A binder that covers a mixed protein surface has to bury nonpolar groups without stranding the charged ones beside them, which pay a price for losing their water. The DUF317 domain-containing protein from Catenulispora posed this problem with a face of beta strands and loops, where valine, alanine, methionine and aromatic side chains lay among acidic and basic ones. All structures and outcomes described here were computed, and none came from an assay.

The target sequence was: MNPTPTAPPETGGLTESLTARGWIHTKPMSLDPQWRSVRESLEDPDGRLHLDAAVYPDGHLVAHLSAEATRSAAGGLITPGWMADLSEWPREAILAAITAATAEPEPDLPDTLKQAGWEQLADIRQAGRLLERSWTSPDGSASLTWAPADDHDLGGWGVIREIDGERLEANASQHTPPAILTALALTAANTTE

The starting binder, a nanobody, was: QVKLQQSGGGLVQPGGSLRLSCAASESIYPNQAIGWYRQAPGNQRELVATIVSRRLSLYADSVKGRFTISRDNAKNTVYLQMNNLEPGDTAVYYCNLNDNYFDDDAEQYWGQGTQVTVSS

In silico complex, binder last:
């Protein structure tokens, strides 16, 4: 696959924005010899957030945002770790999600969505057990779902959004801060030019 | 240690279709890549198709437009739909899991292989 005539994809566009914010590479940039993707791994200045990214020659972006669990001095869990798969999302939406991951106080997800006109749908249940909770945007072009883990499925969050005729999907583990999901769902984003 | 159980394959006429399956014994995580390689007699094993990050499908040029890789998360299973098969597609097909596609030293896991034969 060749890059488009306008320009090859910028491997440092997203990661350049992050290094400008003080993020650092945790290992040298590498080139995958088989797929020719440029791979980068970064962490935020506090060492809590991590980004793994790969940019393919045809412009595809793989991006995983994660955080390690945090513990008190006595070893008790304060916050669980989490991971969000933001692959293929526009740079500005990924940056908005990263900003949301550091924001305090954490916004309330149902209130935020309701204020944006989203509707919470009826829960899907089987034998009283919650299988899925979801919200849909006012025009039906986007949805956000949450599912508990079970024996076969890790559960977690899903965001689906149509932007300029392109379907975007993000998946995130159960303990992902809800602000990340609302940022993905609500951020004004342009398709790649 | 993850185990990959393959199924499908067999003999088909040119222009025909087959579907291969590969079930993983554990959930496939987003930093893992899963897909297929193939090896014809006397040749090196070559990449056919892979899924990266659960939704990005990558294909060898020789199979683009004819093969489709897909995944069923509930069953931890990946599929290779092979259409418009040609005699040059004859090979043993191996399911492969790369444990971390961000890491050049990641472990590789392989299925046992299944024969695909395309003959008139």
């Amino acid at each position: 696959m060749n890059p488009t005539p306008t320009a090859p994809p910028e491997t440092g566009g997203l990661t350049e924005s992050l290094t400008a914010r003080g993020w650092i590479h945790t290992k040298p940039m590498s080139l995958d010899p088989q797929w020719r993707s440029v791979r980068e791994s970064l962490e935020d200045p506090d060492g809590r957030l991590h980004l793994d990214a790969a940019v393919y020659p045809d412009g595809h972006l793989v991006a995983h945002l994660s955080a390690e669990a945090t513990r008190s001095a006595a070893g008790g869990l304060i916050t669980p770790g989490w991971m969000a798969d933001l692959s293929e999302w526009p740079r500005e939406a990924i940056l908005a999600a990263i900003t949301a991951a550091t924001a305090e106080p954490e916004p309330d997800l149902p209130d935020t969505l309701k204020q944006a006109g989203w509707e919470q749908l009826a829960d899907i249940r089987q034998a009283g057990r919650l299988l899925e909770r979801s919200w849909t945007s006012p025009d039906g072009s986007a949805s956000l779902t949450w599912a508990p883990a079970d024996d076969h499925d890790l559960g977690g969050w899903g965001v689906i959004r149509e932007i300029d005729g392109e379907r975007l999907e993000a998946n995130a583990s159960q303990h992902t801060p809800p602000a990340i999901l609302t940022a993905l769902a609500l951020t004004a984003a342009n398709t790649t030019e | 240690q993850v185990k990959l159980q393959q199924s499908g394959g067999g003999l088909v006429q040119p222009g025909g279709s087959l579907r291969l399956s590969c079930a993983a014994s554990e959930s496939i995580y987003p930093n893992q890549a899963i897909g297929w390689y193939r090896q014809a007699p006397g040749n090196q094993r070559e990449l056919v198709a892979t899924i990266v990050s659960r939704r990005l499908s990558l294909y060898a040029d020789s199979v683009k437009g004819r093969f489709t890789i897909s995944r069923d998360n509930a069953k931890n299973t990946v599929y290779l739909q092979m259409n418009n098969l040609e005699p040059g597609d004859t090979a043993v097909y191996y399911c492969n899991l790369n444990d971390n596609y961000f890491d050049d030293d990641a472990e590789q896991y392989w299925g046992q292989g299944t024969q695909v034969t395309v003959s008139s």

Residues are numbered sequentially along each chain, without an antibody numbering scheme. Every replacement was made in the binder, and each candidate was compared with its parent, the best design up to that point.

Candidate 1 carried V52Y+R54T+L56I, all in CDR2. V52 had rested on target V62, R54 had grazed target N171, and L56 had lain against target Y56 and H60. The complex was predicted to be much weaker than the parent's. No reliable binding geometry emerged. Tyrosine may have crowded the valine's space, but the three effects could not be separated.

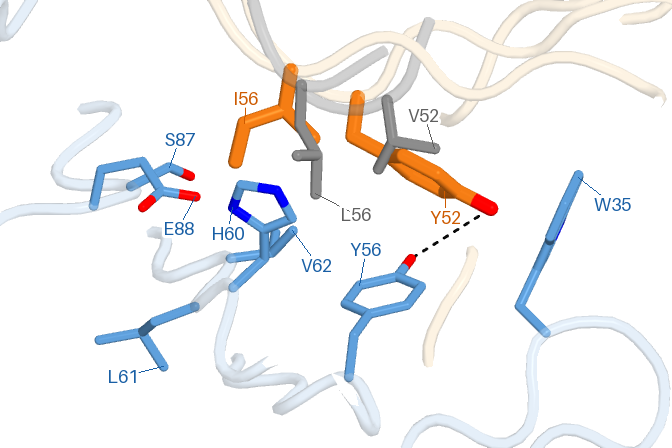
L56I and V52Y near target Y56, H60 and V62, with old side chains in gray, new ones in orange and target residues in blue. Dashes in these pictures mark polar contacts in a single prediction; only those that persist from model to model count as bonds in the text.

Candidate 2 carried N31S+L56E+L58F. N31, in CDR1, had brushed target H64, while the two CDR2 leucines had covered target W35, Y56 and H60. The predicted effect was a large reduction in binding, and the nanobody could not be placed with confidence. A carboxylate at 56 plausibly suited this aromatic patch poorly, particularly with target D58 nearby.

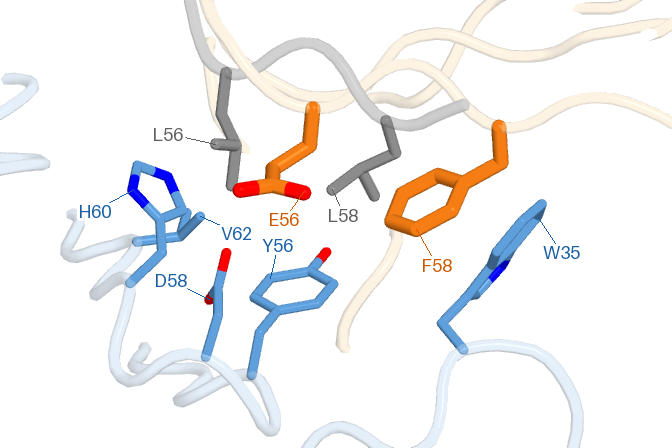
L56E and L58F beside target W35, Y56, D58 and H60.

Candidate 3 carried P30T+N31L+L56M. In CDR1, P30 had touched target M83 and N31 had lain at the edge of target H64; L56 had met target Y56 and H60. In the model, the combination disfavored complex formation. Its position on the target was uncertain, so no particular contact explained the loss.

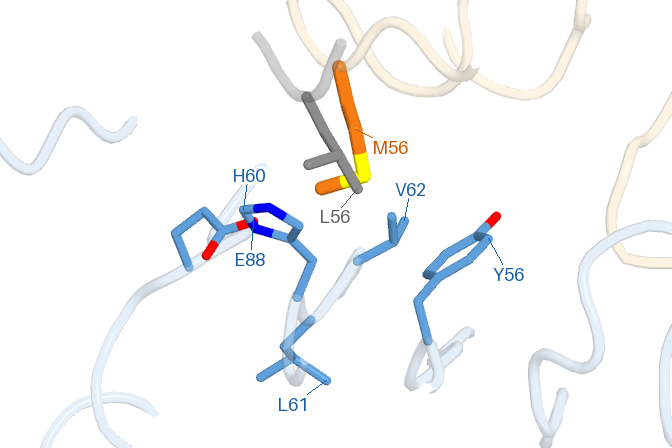
L56M near target Y56, H60 and V62.

Candidate 4 carried V52S+R55N+Y101F. V52 had contacted target V62. R55, also in CDR2, had formed a salt bridge with target D85, hydrogen-bonded to N171 and leaned on E169. Y101, in CDR3, had a backbone hydrogen bond to target R39. The prediction was sharply reduced binding, with no dependable geometry. Giving up a nonpolar contact and a positive charge beside acidic residues could both have contributed.

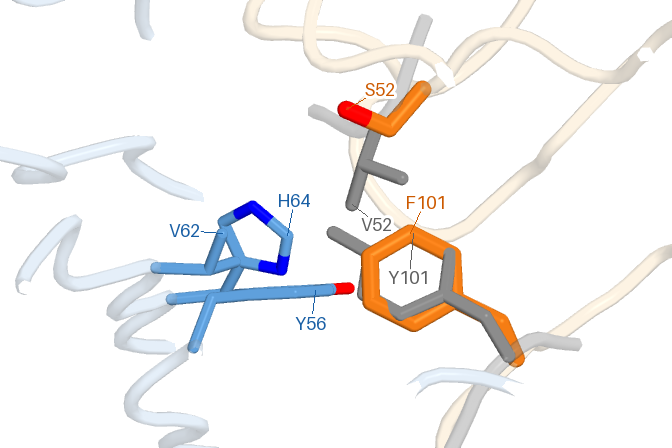
Y101F and V52S near target Y56, V62 and H64.

Candidate 5 carried P30D+S53R+L58F. P30 had met target M83, and L58 target W35 and Y56. S53 had sat against target V62, hydrogen-bonding to H64, D85 and S87. The model suggested much lower affinity and settled on no convincing arrangement. Arginine was probably too large for the serine's niche, and aspartate would have brought a negative charge close to target D85.

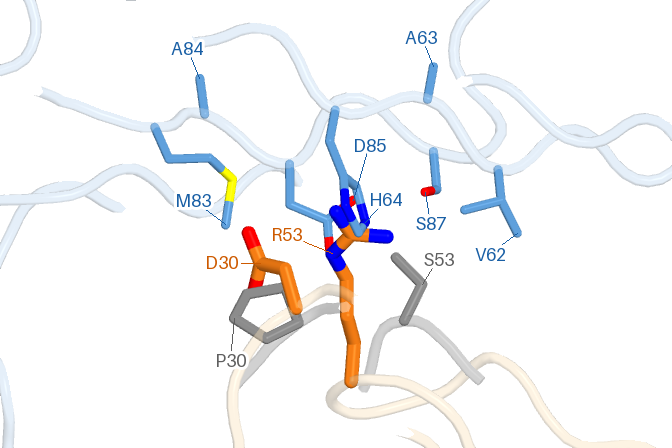
S53R and P30D, laid onto the parent's pose, near target V62, H64, M83, D85 and S87.

Candidate 6 carried P30F+L56Y+Y101M. P30 had touched target M83, L56 had covered target Y56 and H60, and Y101 had bonded to target R39 through its backbone. This complex was predicted to be much tighter, and the candidate became the parent.

F30 reached across target M83 and D85. Binder Y56 kept the leucine's partners and added contact and a hydrogen bond with target D58. M101 preserved the backbone bond, which needs no particular side chain. Elsewhere, V52 met target Y56 and R54 paired with target E169, while S53 and R55 lost their bonds to target D85. The new rings probably buried more surface, although no replacement could be credited alone.

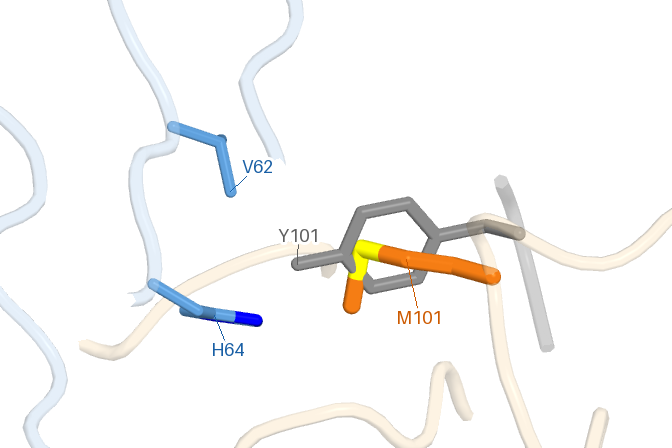
Y101M beside target V62 and H64.

Candidate 7 carried R54V+Y56R+F102S. R54 had paired with target E169, and binder Y56 had engaged target Y56, D58 and H60. F102, in CDR3, had nestled among target R39, D52, A53, A54, V62 and H64, with its backbone bonded to K27. The computed effect was a severe loss of binding, leaving no trustworthy placement. Serine could hardly have filled the phenylalanine's pocket, though the other replacements also removed residues that made contacts.

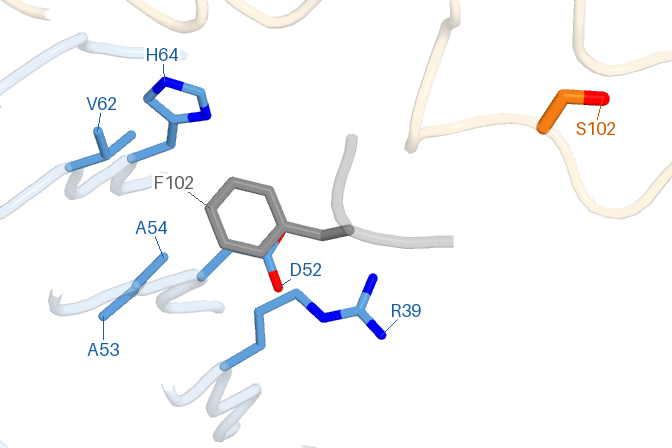
F102S, laid onto the parent's pose, among target R39, D52, A54, V62 and H64.

Candidate 8 carried F30Y+N31D+D104E. F30 had touched target M83 and D85, N31 had touched M83, and D104, in CDR3, had formed a salt bridge with target R39. The set was predicted to disfavor the complex. Y30 kept target M83 but shifted toward A172 and S173, and D31 only skimmed H64 and M83. E104 retained the salt bridge. V52 left target Y56, and R54 traded its pairing with target E169 for contact with N171, suggesting that the cost was spread across the interface.

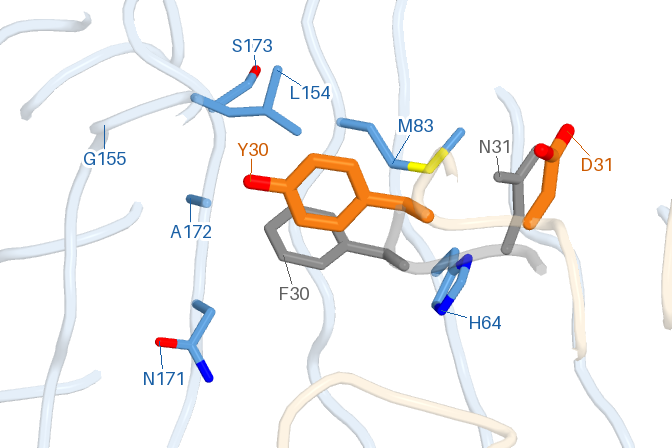
F30Y and N31D near target H64, M83, A172 and S173.

Candidate 9 carried L58F+Y59E+D103Y. L58 had rested on target W35 and Y56, whereas Y59 in CDR2 and D103 in CDR3 had only grazed target W35 and K27, respectively. The prediction was reduced binding. Y103 settled against target K27, but neither F58 nor E59 held a steady contact. F30 also lost target D85, and M101 and F102 lost their hold on target R39. Every candidate with F58 had now fared worse, hinting that the ring fitted poorly beside target W35.

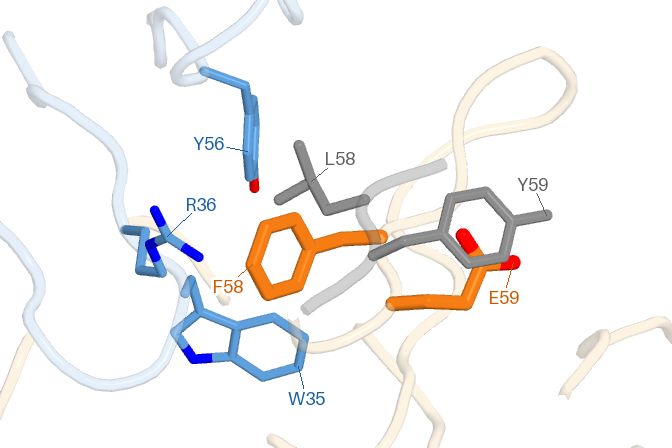
L58F and Y59E near target W35, R36 and Y56.

Candidate 10 carried V52I+S53T+L58P, all in CDR2. V52 had touched target Y56, S53 now only brushed target V62, S87 and E88, and L58 had spanned target W35 and Y56. The model suggested higher affinity, and this candidate became the parent.

I52 kept target Y56, T53 lay against target E88 and hydrogen-bonded to it, and P58 retained W35 alone. R54 and R55 gained salt bridges to target D85 and E166, respectively, while F102 lost target H64. Branched side chains and proline restrict the backbone, so together they may have held the loop in a shape suited to its acidic neighbors.

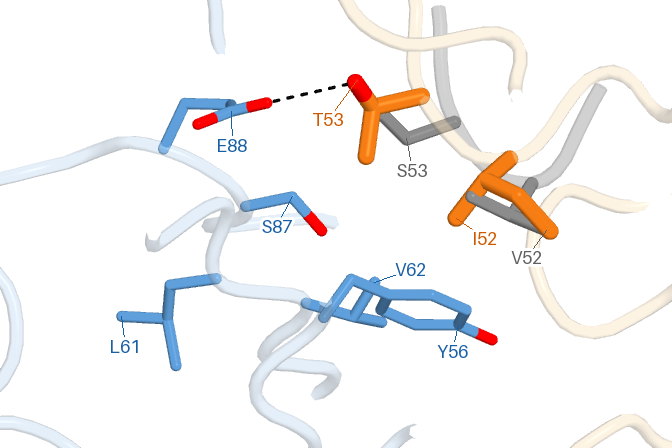
S53T and V52I near target Y56, V62, S87 and E88.

Candidate 11 carried F30I+Y56P+F102L. F30 had covered target H64, M83, A84 and D85, binder Y56 had lain on target Y56 and H60, and F102 had filled the pocket around target A54 and V62. The complex was predicted to be far weaker, and its geometry was unresolved. All three new residues were nonpolar, suggesting that hydrophobicity alone could not stand in for the broad, flat rings; proline may also have distorted CDR2.

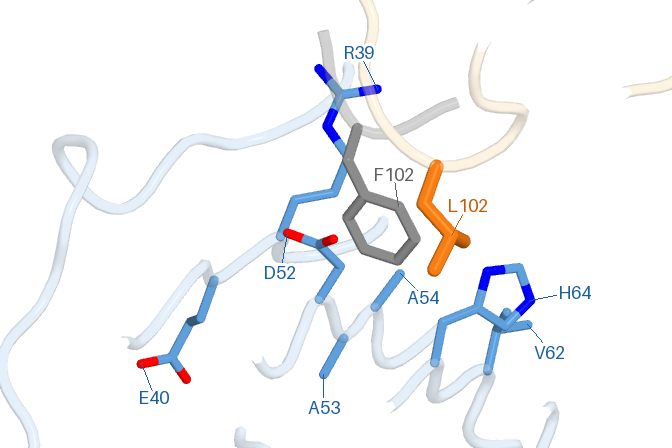
F102L among target R39, D52, A54, V62 and H64.

Candidate 12 carried F30Y+R54P+Y56L. F30 had covered the target M83 patch, and binder Y56 had met target Y56 and H60. R54 had bridged target D85 and E169 and hydrogen-bonded to N171. The predicted effect on binding was essentially nothing, so the parent was kept. P54 made no lasting contact, L56 kept the tyrosine's partners, and Y30 hydrogen-bonded to the backbone of target A172 and S173. Either those bonds offset the losses, or the arginine's exposed salt bridges had been worth little.

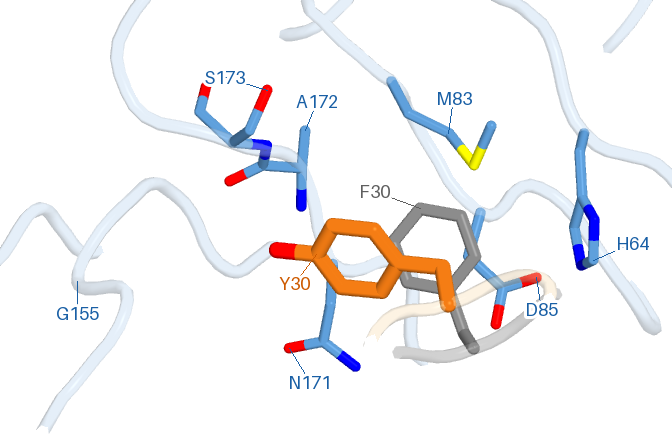
F30Y near target M83, D85, N171, A172 and S173.

Candidate 13 carried F30H+Y56P+F102H. The original rings had contacted the target around M83, around Y56 and H60, and around A54 and V62, respectively. The combination was computed to disfavor the complex strongly, with no credible placement. Histidine, though aromatic, is smaller and more polar than phenylalanine and may have been harder to bury. Proline at 56 again confounded the reading.

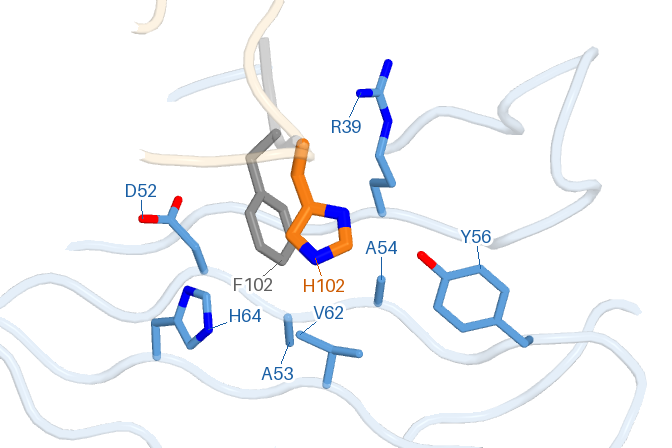
F102H among target R39, D52, A54, V62 and H64.

Candidate 14 carried Y29S+R54F+Y56F. Y29, in CDR1, had touched target L154, R54 had bonded to target D85, E169 and N171, and binder Y56 had covered target Y56 and H60. The prediction was no appreciable change, and the parent stayed. S29 made no steady contact, F54 lay along target E88, L168 and E169, and F56 met target Y56, D58 and H60. N31 gained hydrogen bonds to target D52 and H64, while framework Y37 lost its bond to target Q34. Neither the charge at 54 nor the hydroxyl at 56 appeared indispensable.

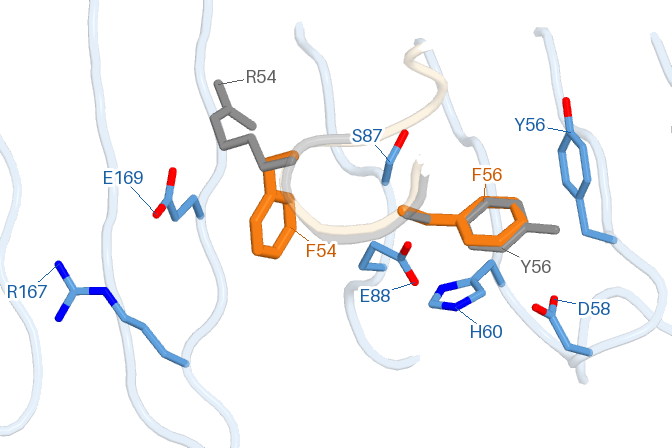
R54F and Y56F near target Y56, D58, H60, E88 and E169.

Candidate 15 carried R54T+Y56M+P58L. R54 had engaged target D85, E169 and N171, binder Y56 had lain on target Y56 and H60, and P58 had touched target W35. The model suggested much lower affinity. T54 hydrogen-bonded to target N171 and L58 reached both W35 and Y56, but M56 left target Y56 for H60, V62 and E88. T53 lost target E88, and Y37 lost target Q34. Since other candidates had tolerated losing R54, a displaced CDR2 seemed a likelier cause than the missing charge.

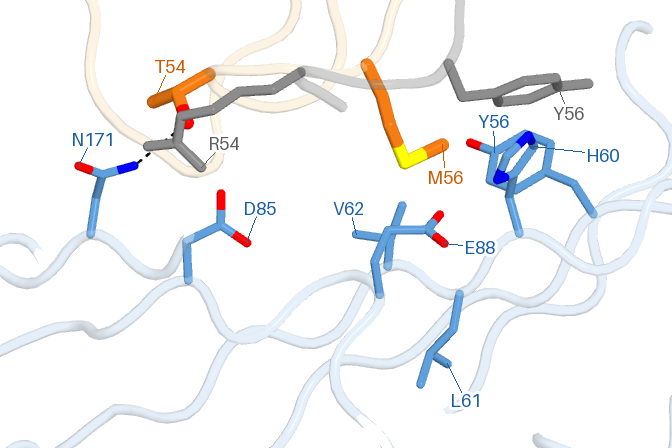
Y56M and R54T near target Y56, H60, V62, E88 and N171.

Candidate 16 carried Y29S+R54S+Y59L. Y29 had touched target L154, R54 had bonded to target D85, E169 and N171, and Y59 had held no steady contact. The complex was predicted to be tighter, and the replacements were kept. S29 had no regular partner, S54 just reached target E169, and L59 brushed target W35. These contacts did not explain the gain. Serine may have spared the cost of immobilizing and desolvating an arginine, but this was not tested alone.

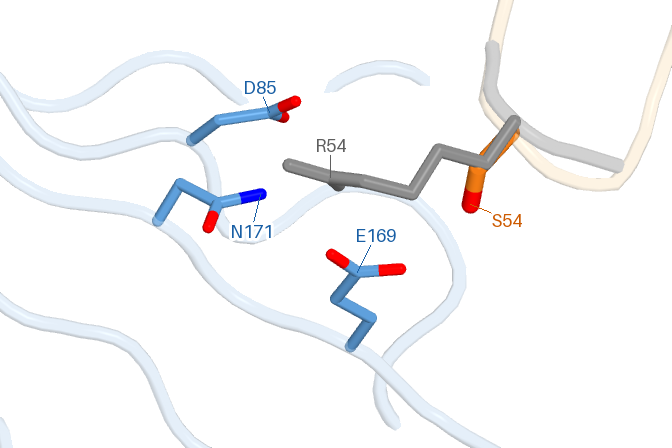
R54S near target D85, E169 and N171.

Candidate 16 was the best design overall, with a confidently modelled interface and much stronger predicted binding than the start. It combined P30F+L56Y+Y101M, V52I+S53T+L58P and Y29S+R54S+Y59L.

Its sequence was: QVKLQQSGGGLVQPGGSLRLSCAASESISFNQAIGWYRQAPGNQRELVATIITSRYSPLADSVKGRFTISRDNAKNTVYLQMNNLEPGDTAVYYCNLNDNMFDDDAEQYWGQGTQVTVSS

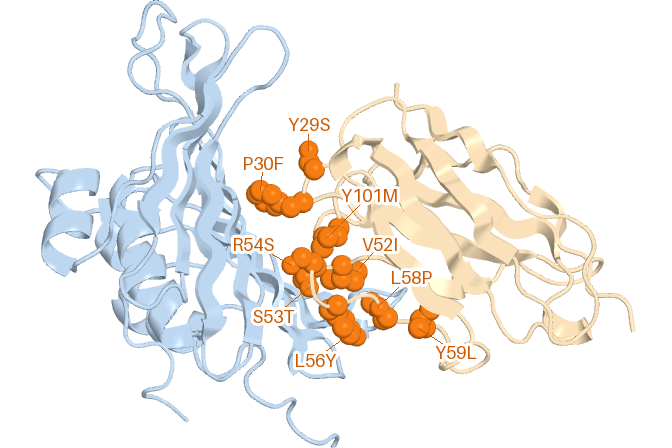
The final complex, with the target pale blue, the binder pale orange and the side chains that differ from the start as orange spheres.

The predictions favored large nonpolar side chains at three binder positions. F102 occupied the pocket formed by target R39, D52, A53, A54 and V62. Every candidate that replaced it fared far worse, though each also put arginine or proline at 56. Position 30 favored phenylalanine over target M83, with tyrosine tolerated in one setting. Position 56 favored tyrosine against target Y56, D58 and H60, with phenylalanine or leucine tolerated.

Around these, the predictions favored I52 on target Y56, a small hydroxyl-bearing T53 at target E88, and a compact P58 on target W35. R55 paired with target E166 and acidic D104 with target R39, while the backbones of M101 and F102 bonded to target R39 and K27. Y37, L47 and T50, which were never varied, held target Q34 and W35. Positions 29 and 54 accepted serine, despite the contacts given up.

The choices to avoid, all judged from combined replacements, were charged residues, proline or methionine at 56, phenylalanine at 58, arginine at 53, threonine or valine at 54, and smaller or more polar residues at 30 and 102.